The target is a TerD family protein from the Vibrio harveyi group.

Target sequence: MAINLDKGSTINLNKTEPALSKLKLGLGWDLMDNEPAMDIDCCVFVCKYDAQEQPKLISDNHFIFYNNLKCPQNAIVHHGDNRTGAGEGDDEVITMNLTTIDPNAQELSIFVTIHNDNRGFSHVQNSYIKLYNEVTGNLIAEYKLGQEFANESAVQVGSLVKNNNDWEFHAVGAGYQLGLSDIVTGYQ

Starting minibinder sequence: MRLFEELPPLIQRMFNTQLRELRRLKKEGRYEEFEEAYDDFYKFALKVFFDKEKAEELMEEVKEEV

Computed backbone of the complex, before any changes:
């Protein structure tokens, strides 16, 4: 059975899902009435901690977005569009091969950004991130985002954090009024 | 491009990749694909800047470069 995550909670994916090797992240949302032109995108910062224990991009190619759809070694792939079939209803899909991720990676920070003339997430509801075992199709966990991000243009939905060769998912839910340029500056 | 130069180096490189594609499509006479790529460039610019006016300012600079 899938685990429902609250904001601020964590889950050890390797202990929860036996033999997990490939992870699928499905992100979804609903637009409120008459909102046809919302651009909502996810991105991933593949990071190593600096001397102040802050996550920083390993390299430019470790920033995964719709126009840089995969990291070195092809371990993390942004699929760039809506899916039909498996994960039906998910608006954005990212897959990860946990066995080939850059060995220096310590945190994968996952953001959702929106651009709609400064209205932020005010016209978005039922946002979630679902974590699947890509090999089996099992839904491991789900984090449903609340409505508190109405004036935010970006949300760190969560992070995958490496701990003793395991991967933990942290449900973060931190909102920001920042463009992508400012977020990237924080990770460089 | 002045506004371009103020962006983080990672973002500059992403725009440069797209700019090279725009120039190639135009040179090859592939105008329908050029228009699609130009619209994609603008959509990315809108995500890069919190301020829509800055994204539009960048696109004016792009028009002069392609």
């Amino acid at each position: 059975m899938a685990i429902n995550l609250d904001k601020g909670s964590t889950i050890n994916l390797n202990k929860t899902e036996p033999a997990l090797s490939k992870l699928k992240l499905g992100l979804g949302w609903d637009l409120m009435d008459n909102e046809p032109a919302m651009d909502i995108d996810c991105c991933v910062f593949v990071c190593k901690y600096d001397a102040q224990e802050q996550p920083k991009l390993i390299s430019d190619n470790h920033f995964i977005f719709y126009n840089n759809l995969k990291c070195p070694q092809n371990a993390i792939v942004h699929h760039g569009d809506n899916r039909t079939g498996a994960g039906e209803g998910d608006d954005e899909v990212i897959t990860m091969n946990l066995t080939t991720i850059d060995p220096n990676a310590q945190e994968l920070s996952i953001f959702v950004t929106i651009h709609n003339d400064n209205r932020g997430f005010s016209h978005v509801q039922n946002s979630y991130i679902k974590l699947y075992n890509e090999v089996t199709g099992n839904l491991i966990a789900e984090y449903k985002l609340g409505q508190e991000f109405a004036n935010e243009s970006a949300v760190q939905v969560g992070s995958l954090v490496k701990n003793n060769n395991d991967w933990e998912f942290h449900a973060v839910g931190a909102g920001y009024q920042l463009g992508l340029s400012d977020i990237v500056t924080g990770y460089q | 491009m002045r506004l371009f130069e103020e962006l983080p180096p990672l973002i500059q490189r992403m725009f440069n990749t797209q700019l090279r594609e725009l120039r190639r499509l135009k040179k090859e006479g592939r105008y329908e694909e050029f228009e699609e790529a130009y619209d994609d460039f603008y959509k990315f610019a809108l995500k890069v800047f919190f301020d829509k006016e800055k994204a539009e300012e960048l696109m004016e600079e792009v028009k002069e470069e392609v």

All structures and effects on binding described here are computed by a prediction model, and none is measured in a laboratory.

## Design 1

What follows from changing the binder's phenylalanine 4 to methionine, phenylalanine 50 to glycine and leucine 58 to methionine? Only Phe50, in a loop, contacts the target, at Ser153, Gln177 and Leu178.

Result: The substitutions are predicted to be neutral, so the starting design remains the current lead. Gly50 merely grazes target Asn118 and Gly179, suggesting that the aromatic ring is dispensable.

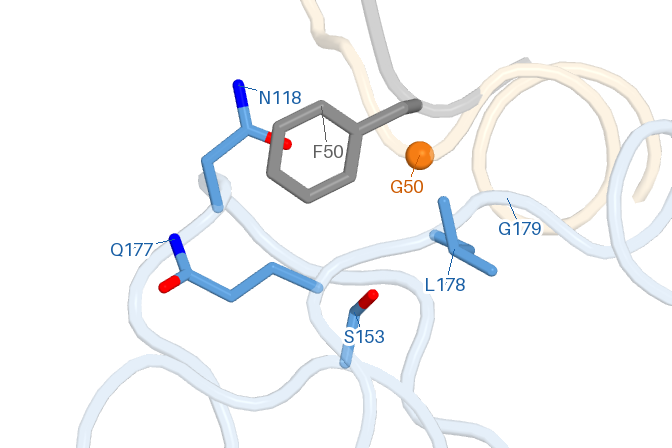
Phenylalanine 50 to glycine, with the old side chain gray, the new residue orange and target residues, including Ser153 and Leu178, blue. The close-ups each come from a single predicted structure, whose polar contacts are dashed; a bond that most other predictions lack is treated as absent in the text.

## Design 2

How does the binder fare with methionine 14 to isoleucine in helix 2, plus lysine 43 to tyrosine and valine 48 to alanine in helix 3? Met14 rests on target Phe63, Lys43 brushes target Asp39, and Val48 forms backbone hydrogen bonds with target Leu180 and Ser181.

Result: This set is predicted to be beneficial and becomes the current lead. Ile14 meets target Phe65, Tyr43 lies against target Tyr66, and Ala48 keeps the backbone bonds. Better packing against these aromatic rings may explain the gain.

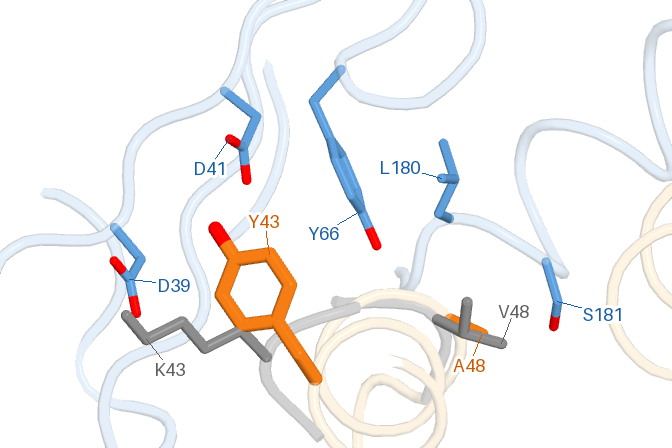
Valine 48 to alanine and lysine 43 to tyrosine, with target Tyr66, Leu180 and Ser181.

## Design 3

What is the effect of leucine 46 to threonine and phenylalanine 50 to asparagine? Leu46, in helix 3, grazes target His115, while Phe50 covers target Ser153, Gln177 and Leu178.

Result: The pair is predicted to be neutral and is not kept. Both new residues hydrogen-bond to target Asn116, but lost packing, including binder Phe44 against target Leu180, may offset this.

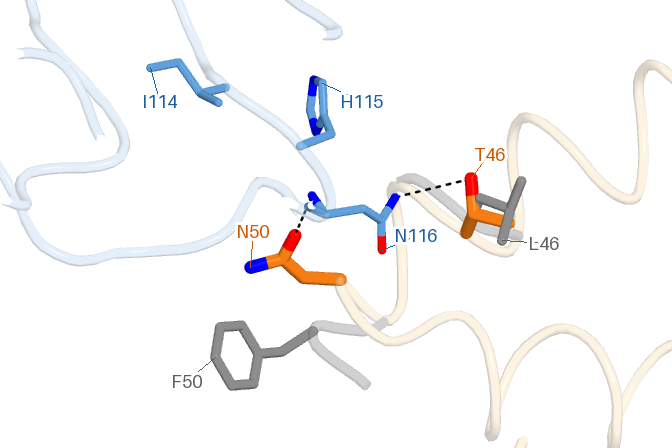
Phenylalanine 50 to asparagine and leucine 46 to threonine near target His115 and Asn116, with the old binder overlaid on the new pose.

## Design 4

What happens with aspartate 40 to glutamate, lysine 47 to leucine and phenylalanine 50 to asparagine? Asp40 has no stable target contact. Lys47, in helix 3, forms a salt bridge with target Asp41 and touches target Tyr66 and His115, while Phe50 sits as before.

Result: Predicted to be beneficial, this design takes over as the current lead. Leu47 retains a backbone bond to target Leu180 and now also nestles against it, and Asn50 hydrogen-bonds to target Ser153. Hydrophobic contact may suit position 47 better than a charge, which is costly to remove from water, though no design isolates this substitution.

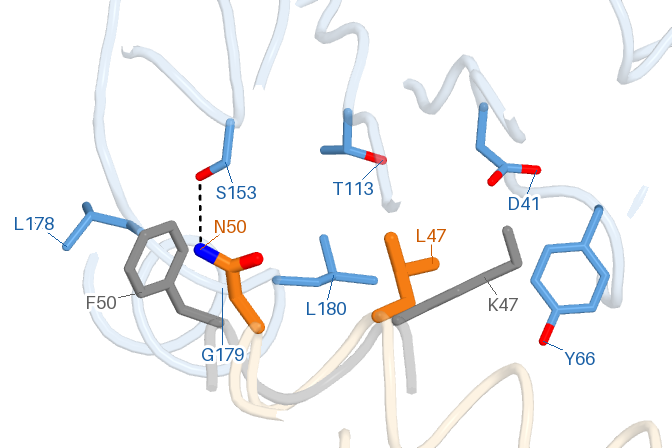
Lysine 47 to leucine and phenylalanine 50 to asparagine, with target Asp41, Ser153 and Leu180.

## Design 5

How do arginine 13 to histidine, isoleucine 14 to leucine and phenylalanine 49 to leucine perform? Arg13, in helix 2, forms a salt bridge with target Asp60, Ile14 touches target Phe65, and Phe49 skims target Gly179.

Result: The combination is predicted to be deleterious and is dropped. Both leucines keep their predecessors' contacts, but the shorter, mostly uncharged His13 loses the salt bridge, a likely cause.

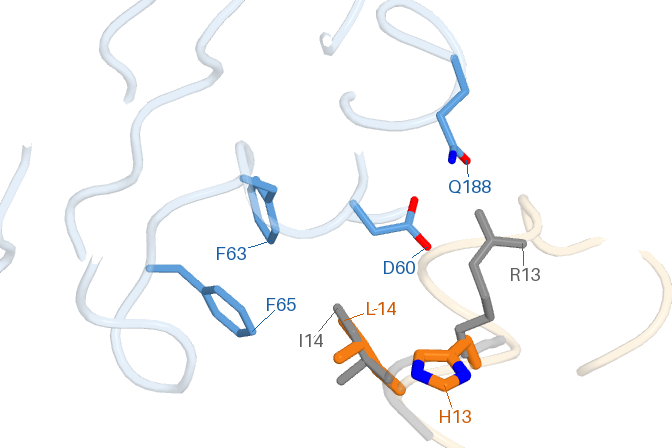
Isoleucine 14 to leucine and arginine 13 to histidine, with target Asp60 and Phe65.

## Design 6

What comes of leucine 10 to methionine, glutamate 40 to glycine and phenylalanine 44 to tyrosine? Leu10, in helix 2, sits against target Asp60, Phe63 and Val184. In helix 3, Glu40 grazes target Tyr66, and Phe44 contacts target Phe65, Tyr66 and Leu180.

Result: This design is predicted to be strongly deleterious, and the current lead stands. Met10 extends to target Leu57, while Tyr44 hydrogen-bonds to target Asp41. Binder positions 44 and 47 both lose their packing against target Leu180, which may contribute, as may glycine's tendency to loosen helices.

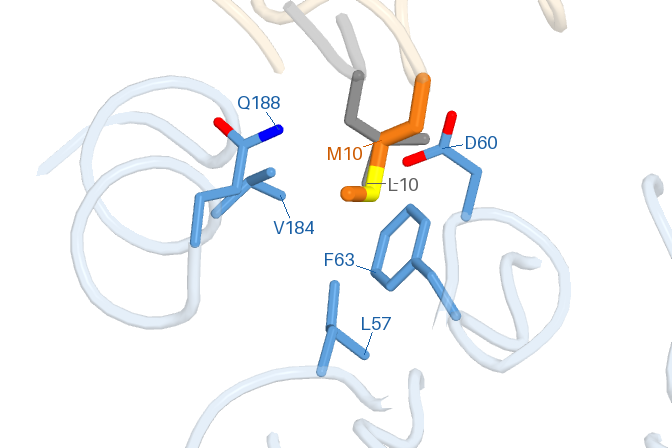
Leucine 10 to methionine, with target Leu57, Asp60, Phe63 and Val184.

## Design 7

What about leucine 10 to isoleucine, isoleucine 11 to valine and leucine 46 to isoleucine? Leu10 touches target Asp60, Phe63 and Val184, Ile11 meets target Ser181 and Val184, and Leu46 leans on target His115.

Result: These substitutions are predicted to be strongly deleterious and are discarded. The new residues keep essentially the same partners, so the contacts do not explain the decline.

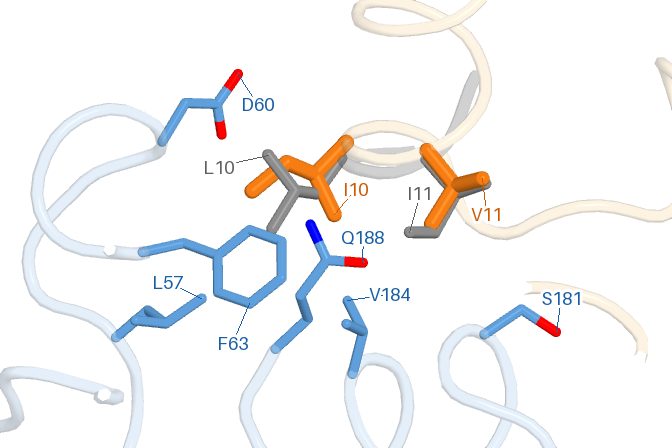
Leucine 10 to isoleucine and isoleucine 11 to valine, with target Phe63, Ser181 and Val184.

## Design 8

What do glutamate 6 to lysine in helix 1 and asparagine 16 to serine in helix 2 do? Neither original residue consistently touches the target.

Result: The pair is predicted to be beneficial and enters the current lead. The new residues also lack stable target contacts, leaving the gain unexplained.

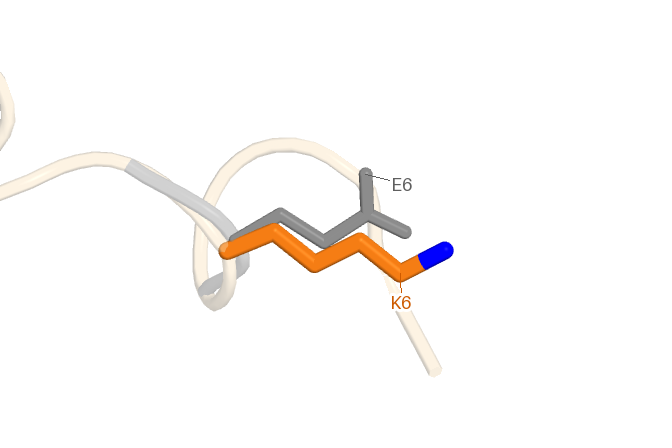
Glutamate 6 to lysine, with no target residue near enough to show.

## Design 9

How does the binder respond to proline 9 to glycine, glutamine 18 to methionine and glutamate 35 to arginine? In helix 2, Pro9 brushes target Gln188 and Gln18 brushes target Asn67. Glu35 has no regular target partner.

Result: The effect is predicted to be deleterious, so nothing is kept. Gly9 makes a backbone hydrogen bond to target Gln188, and Met18 skims target Tyr66 and Asn67. Replacing rigid proline with flexible glycine may loosen the start of helix 2.

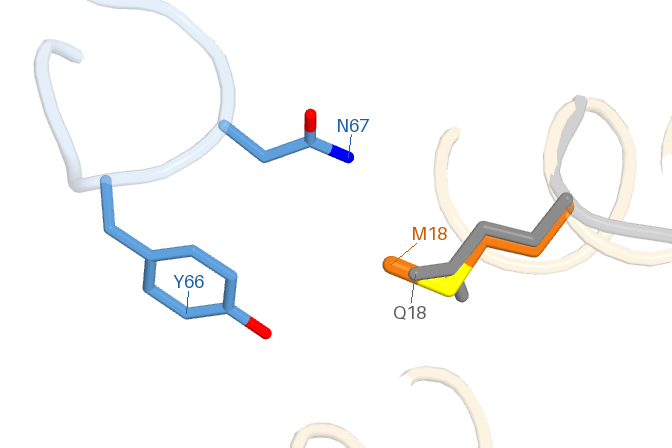
Glutamine 18 to methionine, with target Tyr66 and Asn67.

## Design 10

What follows from proline 8 to valine, leucine 46 to phenylalanine and phenylalanine 49 to leucine? Pro8, in a loop, rests on target Ser181 and Val184. Leu46 meets target His115, and Phe49 grazes target Gly179.

Result: The set is predicted to be strongly deleterious and is dropped. The binder can no longer be placed reliably on the target. Losing proline's restraint on the loop or crowding position 46 could be responsible.

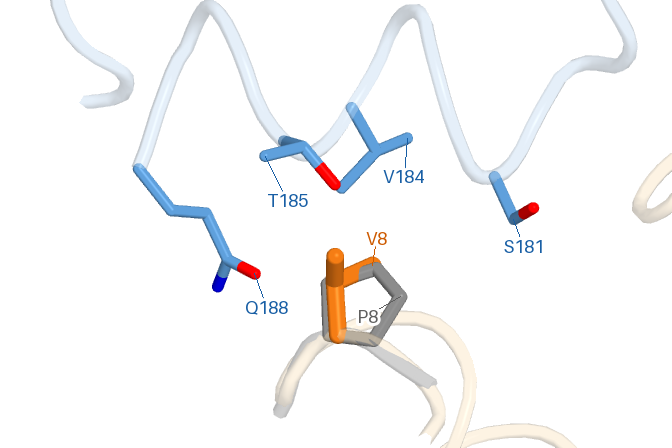
Proline 8 to valine, overlaid on the earlier design's pose near target Ser181 and Val184.

## Design 11

What happens with leucine 7 to lysine, alanine 48 to leucine and asparagine 50 to serine? Loop residue Leu7 skims target Ser181, Ala48 hydrogen-bonds to the backbone of target Leu180 and Ser181, and Asn50 to target Ser153.

Result: Predicted to be strongly deleterious, this design is set aside. Its position on the target is too uncertain to assign contacts. One possibility is that leucine is too bulky where the two backbones approach at position 48.

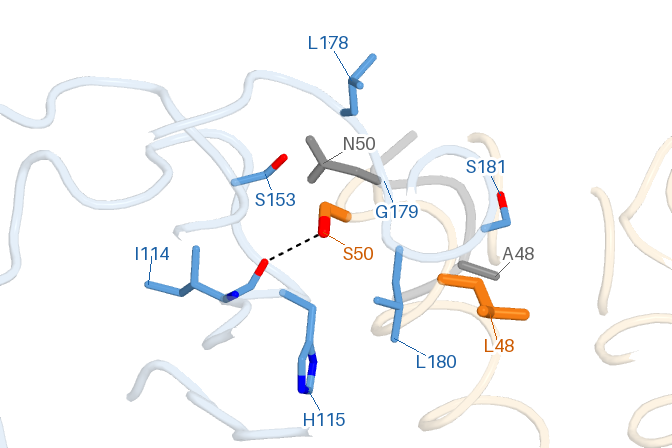
Alanine 48 to leucine and asparagine 50 to serine, with target Ser153, Leu180 and Ser181.

## Design 12

How do arginine 2 to proline, phenylalanine 15 to methionine and tyrosine 38 to tryptophan fare? The original residues lie in helices 1, 2 and 3, without stable target contacts.

Result: Together they are predicted to be beneficial and are carried forward. None engages the target, but binder Ile11 gains contact with target Leu180 while binder Phe44 loses target Tyr66. An indirect adjustment of the helices is plausible.

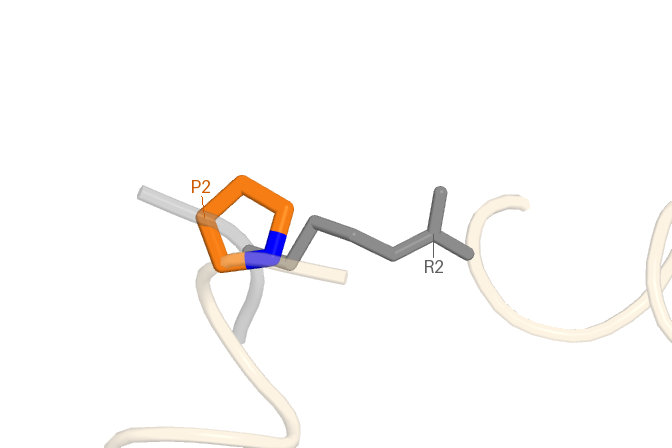
Arginine 2 to proline, with no target residue close enough to draw.

## Design 13

What is the effect of tyrosine 43 to glutamate and alanine 48 to valine? In the current lead, Tyr43 touches target Asp39, Asp41, Tyr66 and His115, hydrogen-bonding to Asp41. Ala48 bonds to the backbone of target Leu180 and Ser181.

Result: The pair is predicted to be neutral, leaving the current lead in place. Glu43 brings a like charge near target Asp39, while Val48 keeps the backbone bonds and presses against target Ser181. This packing, plus binder Leu47 meeting target Thr113, may compensate for the lost ring.

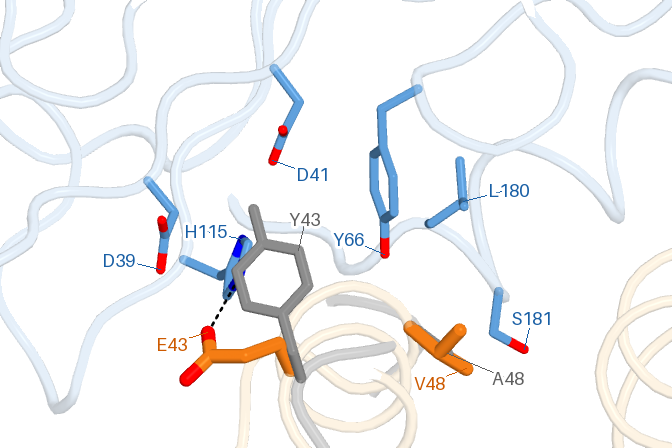
Tyrosine 43 to glutamate and alanine 48 to valine, with target Asp39, Asp41 and Ser181.

## Design 14

What comes of leucine 10 to glutamine, tyrosine 43 to lysine and asparagine 50 to tyrosine? Leu10 contacts target Asp60, Phe63 and Val184, Tyr43 sits as just described, and Asn50 bonds to target Ser153.

Result: This combination is predicted to be deleterious and is not adopted. Gln10 hydrogen-bonds to target Asp60 and Gln188, and Tyr50 to the backbone of target Asn151, but Lys43 only grazes target Asp39 and His115. The new bonds may not repay lost packing and a polar amide beside hydrophobic residues.

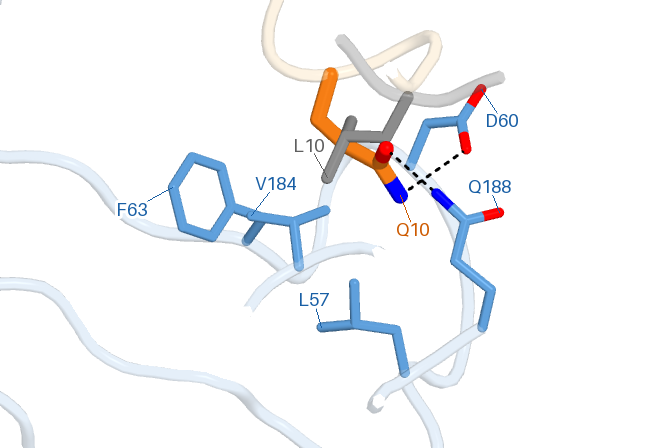
Leucine 10 to glutamine, with target Asp60, Phe63 and Gln188.

## Design 15

What about arginine 13 to asparagine, leucine 46 to glutamine and phenylalanine 49 to leucine? Arg13 pairs with target Asp60, Leu46 touches target His115, and Phe49 brushes target Gly179.

Result: The change is predicted to be neutral, and the current lead stays. Asn13 hydrogen-bonds to target Asp60, while the other two keep their partners. Comparison with design 5 suggests that a polar link here can stand in for the salt bridge.

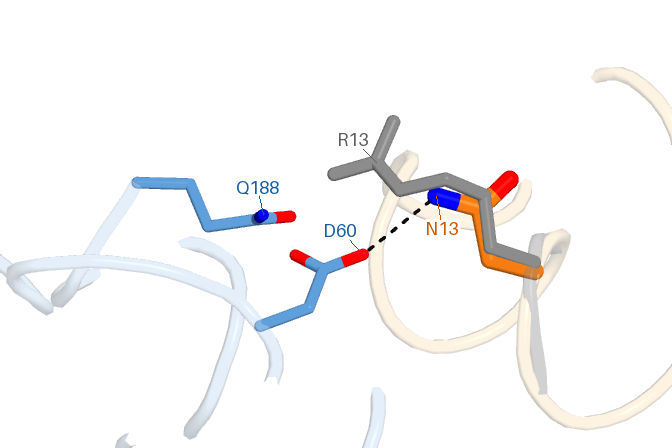
Arginine 13 to asparagine, with target Asp60 and Gln188.

## Design 16

How do leucine 10 to methionine and tyrosine 43 to phenylalanine perform? Leu10 rests on target Asp60, Phe63 and Val184, and Tyr43 spans target Asp39, Asp41, Tyr66 and His115.

Result: They are predicted to be strongly deleterious and are discarded. Met10 again reaches target Leu57. Phe43, lacking a hydroxyl, loses both target aspartates. Since design 13 tolerates losing tyrosine and design 6 also contains Met10, the flexible methionine is the likelier cause.

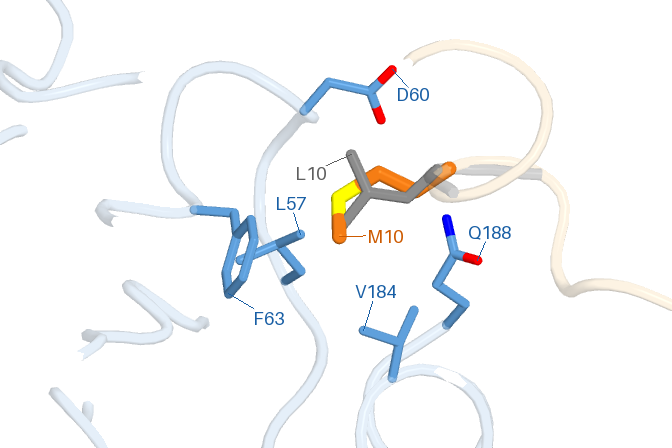
Leucine 10 to methionine, with target Leu57, Phe63 and Val184.

## Design 17

What do proline 9 to valine and leucine 10 to aspartate do? Pro9 lies against target Gln188, and Leu10 against target Asp60, Phe63 and Val184.

Result: The pair is predicted to be strongly deleterious and is dropped, with no dependable binding arrangement emerging. Asp10 would probably repel target Asp60 and suit the neighbouring hydrophobic surface poorly.

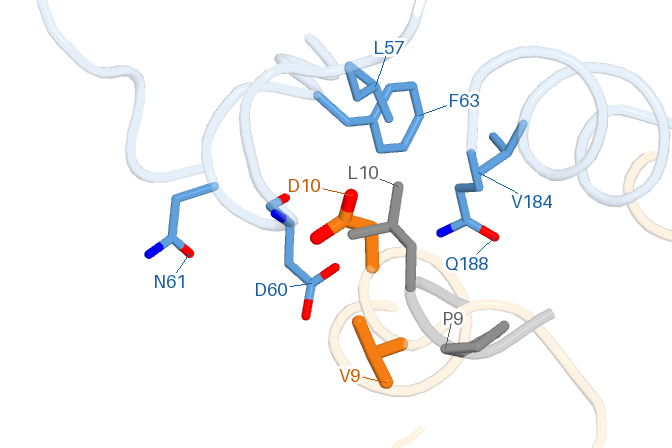
Leucine 10 to aspartate and proline 9 to valine, with target Asp60, Phe63 and Gln188.

## Design 18

What happens with leucine 10 to phenylalanine, arginine 13 to tyrosine and isoleucine 14 to valine? Leu10 touches target Asp60, Phe63 and Val184, Arg13 pairs with target Asp60, and Ile14 contacts target Phe63 and Phe65.

Result: This design is predicted to be strongly deleterious, so the current lead holds. Phe10 trades target Val184 for Phe65, Val14 trades target Phe63 for Asn67, and Tyr13 loses the salt bridge. The altered side chains likely spoil the fit of helix 2.

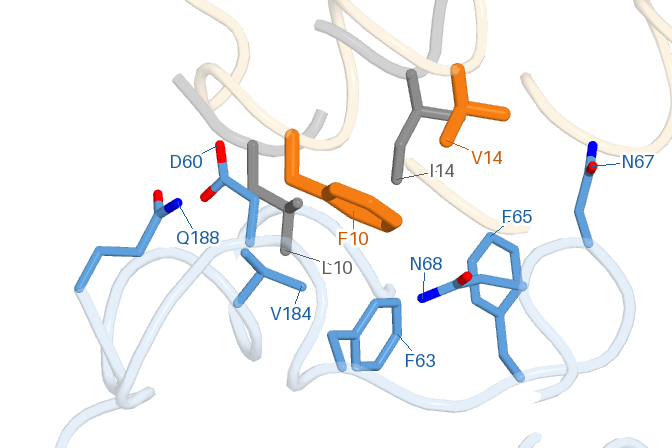
Leucine 10 to phenylalanine and isoleucine 14 to valine, with target Phe63, Phe65 and Val184.

## What the predictions favor

The best overall is design 12, which also carries the substitutions of designs 2, 4 and 8. Together they are predicted to be strongly beneficial relative to the start, and the interface is modelled with confidence.

Final sequence: MPLFEKLPPLIQRIMSTQLRELRRLKKEGRYEEFEEAWDEFYYFALLAFNDKEKAEELMEEVKEEV

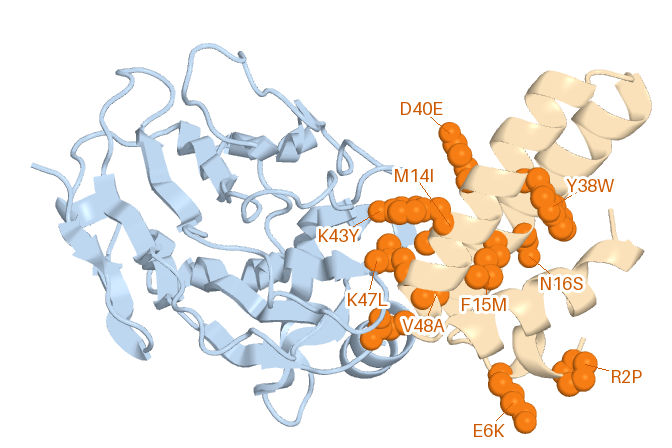
The final complex, with the target pale blue, the binder pale orange and side chains that differ from the start as orange spheres.

Around binder helix 2, the predictions favor nonpolar Pro8, Leu10, Ile11 and Ile14 over the target surface formed by Phe63, Phe65, Leu180 and Val184, with binder Pro9 against target Gln188. Every design replacing Leu10 fares worse, although each includes other substitutions. Position 13 appears to need a hydrogen-bond donor that reaches target Asp60, such as arginine or asparagine.

In binder helix 3, they favor hydrophobic Phe44 and Leu47 against target Leu180, and a small residue, alanine or valine, at position 48, where the backbone bonds to target Leu180 and Ser181. Tyr43 suits target Asp41 and Tyr66, though binder positions 43, 46 and 50 each tolerate some alternatives.

Judging from these combined substitutions, the predictions favor avoiding replacement of binder Leu10, Pro8 or Pro9, loss of the link to target Asp60, and extra bulk at binder position 48.